Side-chain preferences of a minibinder against a DUF2764 protein

The target is a DUF2764 domain-containing protein from Spirochaetaceae, or possibly one domain of it: MNRYYYTVASLPAVRFEEAPFLSEENFLEMCRVEATPEDLEYIASARLLPETLDTPAEGVLERWNRAVREFRCHAAQLRAQNLGWEADRLPRPEGIDASMAERTRSIVNEDTPLKMENALMRWLWQVAEDLECGHHFDREQLVVYHLKLQLAARRARLADSSRGGEEYDRQYETVAHSLMEIAT

The starting design is a minibinder of 70 residues: DSEEVAAAGAVLTSFYKDLKALRDSIDDDEDEEESKERIEEEMEEFAEALKELKSDPPKGMAAWRKLFGK

The site is mostly helical. It includes the target's Arg72, Arg79 and Trp85, a nonpolar patch around Pro113 and Met116, and a helical stretch from Tyr168 to Ile182. All structures and binding outcomes described here are computed, not measured. Each variant is made from the best design so far, called the reference, and compared with it.

The mutation E3T replaces a glutamate in the binder's first helix that rests against target Ser161. Introduced into this binder, it is predicted to be neutral. Thr3 only grazes the target's Leu114, Leu158 and Ser161, suggesting that the glutamate contributes little.

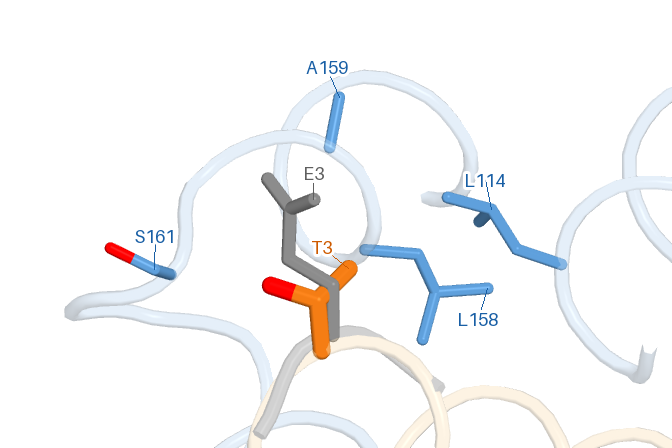
E3T near target Leu114, Leu158, Ala159 and Ser161, with the old side chain gray, the new one orange and target residues blue. Only one of the repeated predictions is pictured each time, with dashes for its possible hydrogen bonds; the discussion ignores those that don't recur across predictions.

F46H alters a phenylalanine in the second helix that lies against target Arg79. Set against the reference, the variant is predicted to bind more weakly. His46 hardly reaches the arginine, and the smaller, more polar ring is probably a poorer partner for that long cationic side chain.

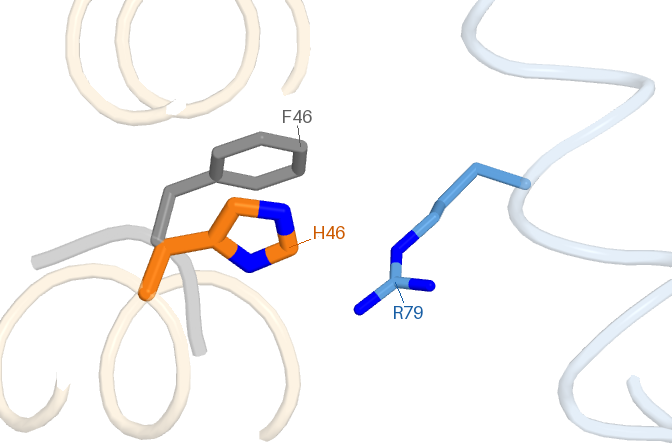
F46H beside target Arg79.

In the third helix, F68L changes a residue that contacts target Met116. The predicted result is a large regression from the reference. Leu68 still touches Met116, so the contacts alone do not explain the loss. The aromatic ring may fill the space better or help hold the third helix in place.

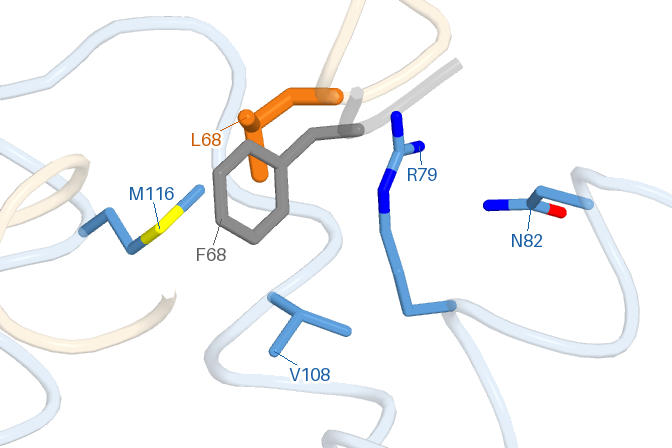
F68L with target Arg79, Asn82, Val108 and Met116.

A47G removes a second-helix methyl group that brushes target Leu179. Predicted binding stays about where it was. Gly47 is just as marginal a contact, so the methyl appears dispensable here.

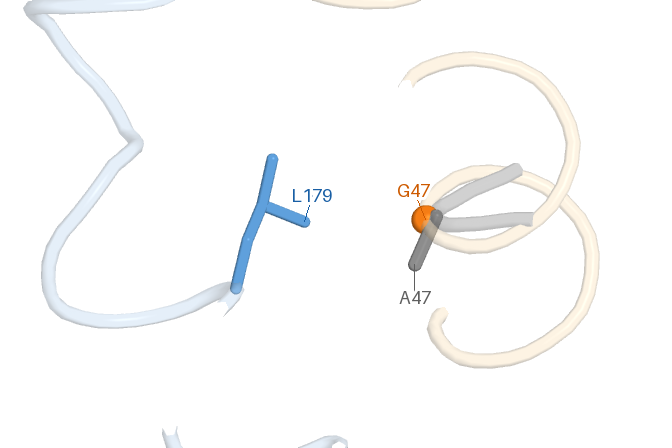
A47G beside target Leu179.

E3Q+F15W+E34D changes three binder residues. Glu3 meets target Ser161, Phe15 sits among Phe71, Ala75, Arg79 and Val108, and Glu34 forms a salt bridge with Arg89. Together the mutations barely move predicted binding. Gln3 adds hydrogen bonds to the backbone of target Leu158 and Ala159, Trp15 keeps the phenylalanine's partners except Phe71, and Asp34 preserves the bridge. A larger aromatic seems acceptable at position 15, although opposing effects could cancel.

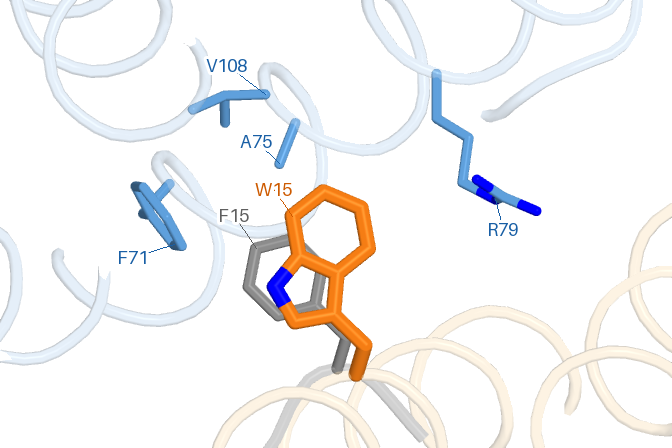
F15W among target Phe71, Ala75, Arg79 and Val108.

F15E+E34D+R38E alters the same Phe15 and Glu34, along with binder Arg38, which lies on target Trp85 and Leu90. This combination is a predicted setback. Glu15 gains a salt bridge to Arg79 but gives up the ring's packing, while Glu38 lands near the like charge of target Glu86. Either could be responsible, whereas Asp34 again keeps its bridge and is a less likely cause.

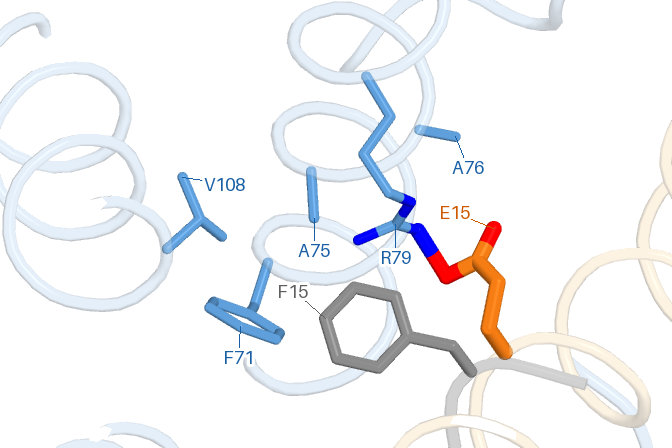
F15E among target Phe71, Ala75, Ala76, Arg79 and Val108.

E3D+T13V+F15L again changes Glu3 and Phe15, together with binder Thr13, which contacts target Gln171 and Val175. The variant is expected to bind more weakly than the reference. Asp3 and Val13 keep their predecessors' partners, but Leu15 makes no lasting contact. No variant isolates position 15, yet all three that alter it are consistent with a preference for an aromatic ring.

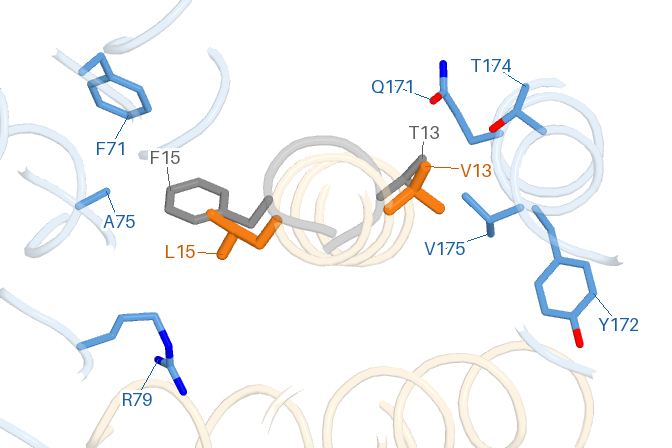
T13V and F15L with target Phe71, Ala75, Arg79, Gln171 and Val175.

D18A replaces a first-helix aspartate that lies against target Arg72 and forms a salt bridge with it. The prediction is an improvement, and this variant becomes the reference. Ala18 still touches Arg72, while binder Lys17 gains a salt bridge to target Glu51 and binder Leu22 reaches target Ala76. Alanine favors a helix and avoids the cost of stripping water from a carboxylate, which may outweigh the lost bridge. Hydrogen bonds from binder Ala10 and Ser14 to target Arg154 also disappear, so they seem inessential.

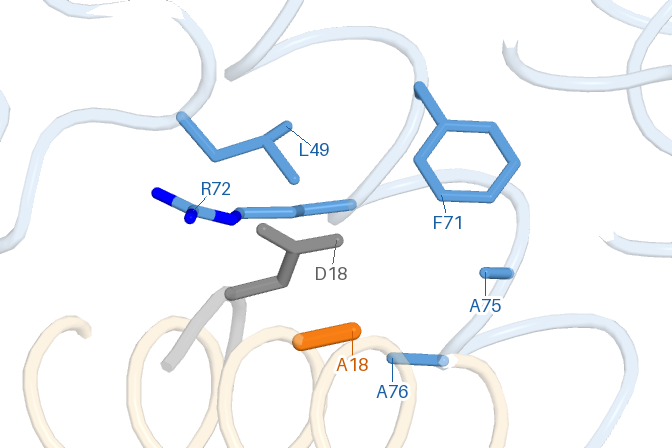
D18A with target Leu49, Phe71, Arg72, Ala75 and Ala76.

K70A shortens the binder's C-terminal lysine, which hydrogen-bonds to the backbone of target Asn109 and rests on Asp111. Predicted binding gets worse. Ala70 has no persistent partner, suggesting that the long, positive side chain fastens the binder's end to this acidic loop.

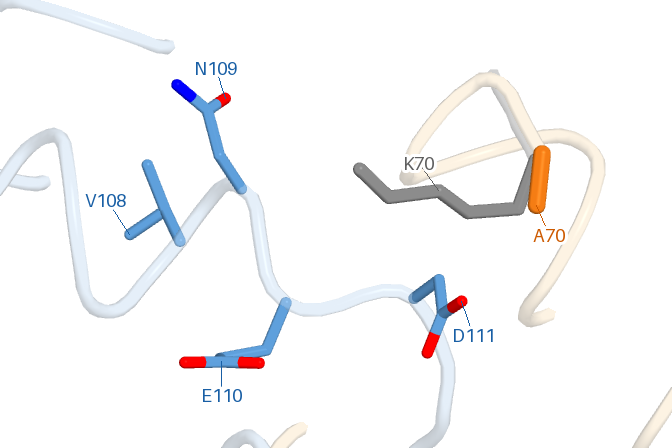
K70A beside the target's Val108, Asn109, Glu110 and Asp111.

E34N removes the charge from binder Glu34, which in the current reference no longer holds a stable contact with the target. The mutation pushes predicted binding in neither direction. Asn34 is equally detached, so the earlier bridge to Arg89 appears optional.

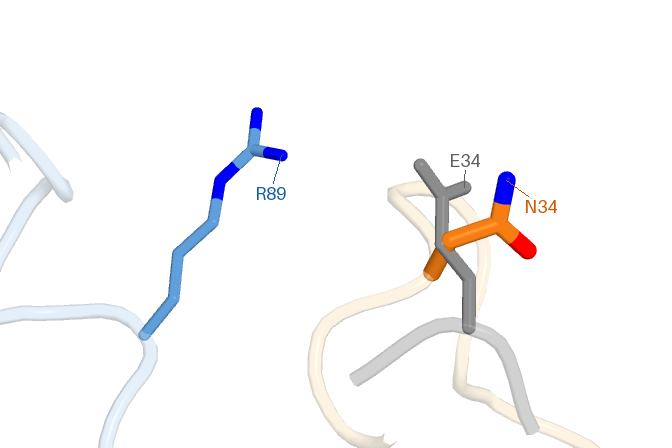
E34N near target Arg89.

Y16F+E40Y+E42D spans two binder helices. Tyr16 lies on target Val175, Ser178 and Leu179, hydrogen-bonding to Ser178 and the Leu179 backbone. Glu40 has no regular partner, and Glu42 bridges to Arg79 while touching Leu83 and Trp85. The combination is a predicted improvement and, with D18A retained, becomes the reference.

Phe16 keeps the packing without the hydrogen bonds, Tyr40 reaches target Leu179 and Ile182, and Asp42 maintains the salt bridge and the Trp85 contact. Binder Met43 now meets Leu179 as well. Fuller burial of this nonpolar surface is a plausible explanation, but the gain cannot be assigned to any one mutation.

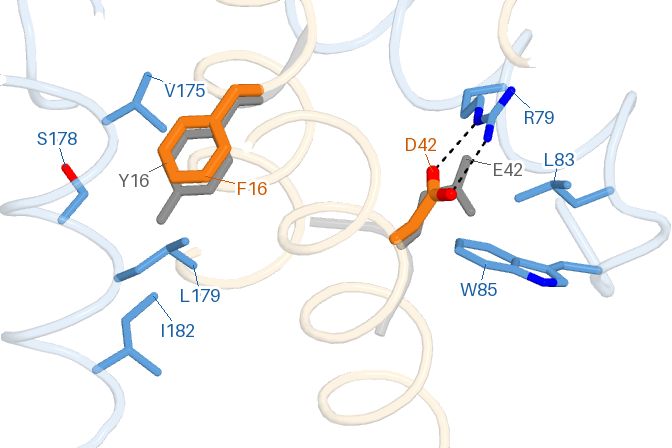
Y16F and E42D with target Arg79, Trp85, Val175, Ser178 and Leu179.

L22F+Y40V+L67R touches all three helices. Binder Leu22 nestles against target Ala76, Leu90 and Pro91, Tyr40 covers Leu179 and Ile182, and the backbone of Leu67 hydrogen-bonds to Arg79. The variant is predicted to bind far more weakly than the reference. No reliable bound arrangement emerges, so its contacts cannot be read. Crowding at position 22, lost coverage at 40 and a positive charge near Arg79 are all possible causes.

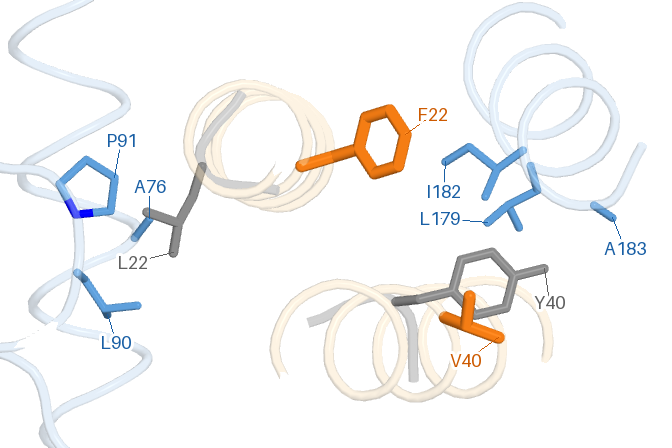
Y40V and L22F, overlaid on the reference pose, with target Ala76, Leu90, Pro91, Leu179 and Ile182.

D42T replaces the binder aspartate that pairs with target Arg79 and touches Trp85. The predicted outcome is a large regression. Thr42 contacts Leu83 and Trp85 but cannot form the salt bridge. Since glutamate and aspartate both make that bridge, the negative charge is probably what matters, and this single mutation gives the clearest evidence for it.

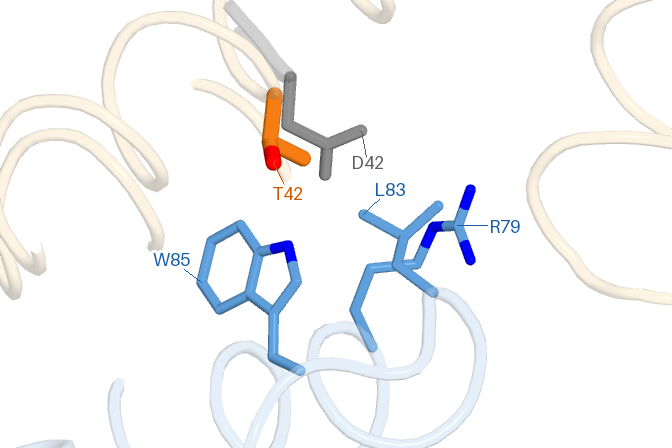
D42T with target Arg79, Leu83 and Trp85.

S14T+D31E+E32A changes binder Ser14, which skims target Leu120 and Arg154, and two loop residues. Of these, Asp31 has no settled contact and Glu32 only brushes target Arg89. Predicted binding remains about the same. Thr14 picks up target Phe71, while neither loop residue engages the target, as fits a loop peripheral to the site.

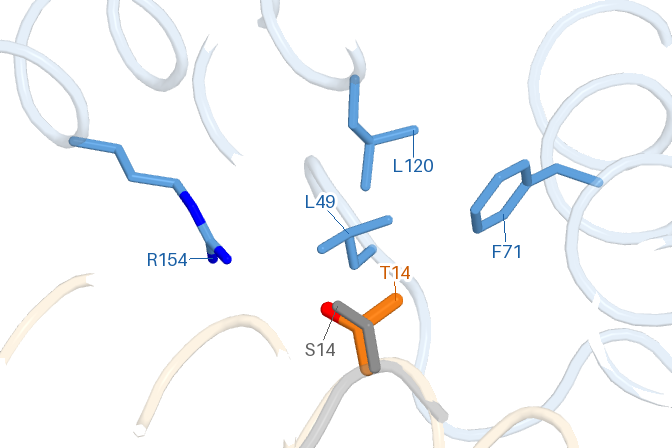
S14T with target Leu49, Phe71, Leu120 and Arg154.

A6N+S25A+E32A alters three lightly engaged binder residues: Ala6 near target Leu158 and Gly164, Ser25 near Pro91, and Glu32 near Arg89. The mutations leave predicted binding essentially unmoved. Asn6 hydrogen-bonds to the Leu158 backbone and Ala25 settles on Pro91, while Ala32 stays marginal. As with Gln3, a new hydrogen bond at the rim brings no evident gain, perhaps because it merely replaces one with water.

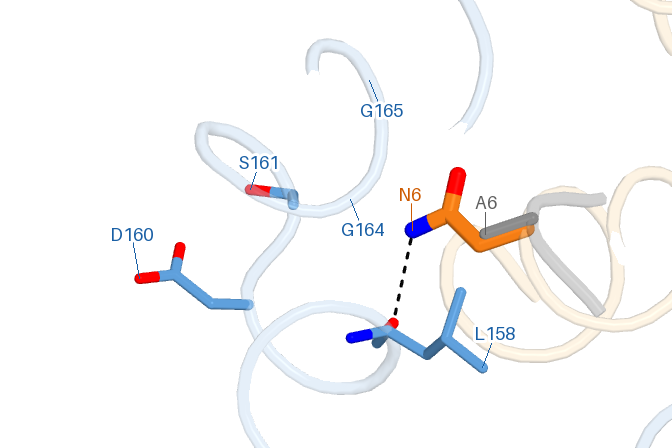
A6N with target Leu158, Asp160, Ser161, Gly164 and Gly165.

The best design overall carries Y16F+D18A+E40Y+E42D. It has a confidently modelled interface and is predicted to bind far better than the starting design: DSEEVAAAGAVLTSFFKALKALRDSIDDDEDEEESKERIYEDMEEFAEALKELKSDPPKGMAAWRKLFGK

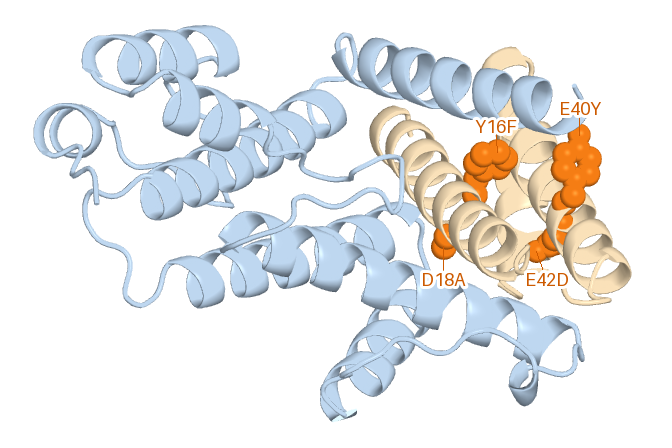
The final complex, with the target pale blue, the binder pale orange and the side chains that differ from the start as orange spheres.

Against this target, the predictions favor a binder that attends closely to Arg79, with an acidic side chain at position 42 and phenylalanine at 46. They also favor phenylalanine at 68 against target Met116, lysine at 70 against the loop around Asp111, and a small alanine at 18 facing Arg72. On evidence from combined mutations, they favor an aromatic at 15 beside Ala75 and Val108, and Phe16 with Tyr40 over the surface from Val175 to Ile182. Binder Val11, Leu50, Lys54 and Trp64 also contribute modelled contacts, but their alternatives are untested.

Binder positions 3, 6, 14, 25, 31, 32, 34 and 47 appear tolerant of the modest changes tried, and extra hydrogen bonds at the rim offer little predicted benefit. The predictions argue against removing the charge at 42 or 70, replacing the rings at 15, 46 or 68 with smaller or more polar groups, and combining L22F+Y40V+L67R. An acid at 38, near target Glu86, is also suspect. A salt bridge has to be judged in its own setting, since the modelled interface benefits from the one between position 42 and Arg79 but does better with alanine in place of the aspartate that paired with Arg72.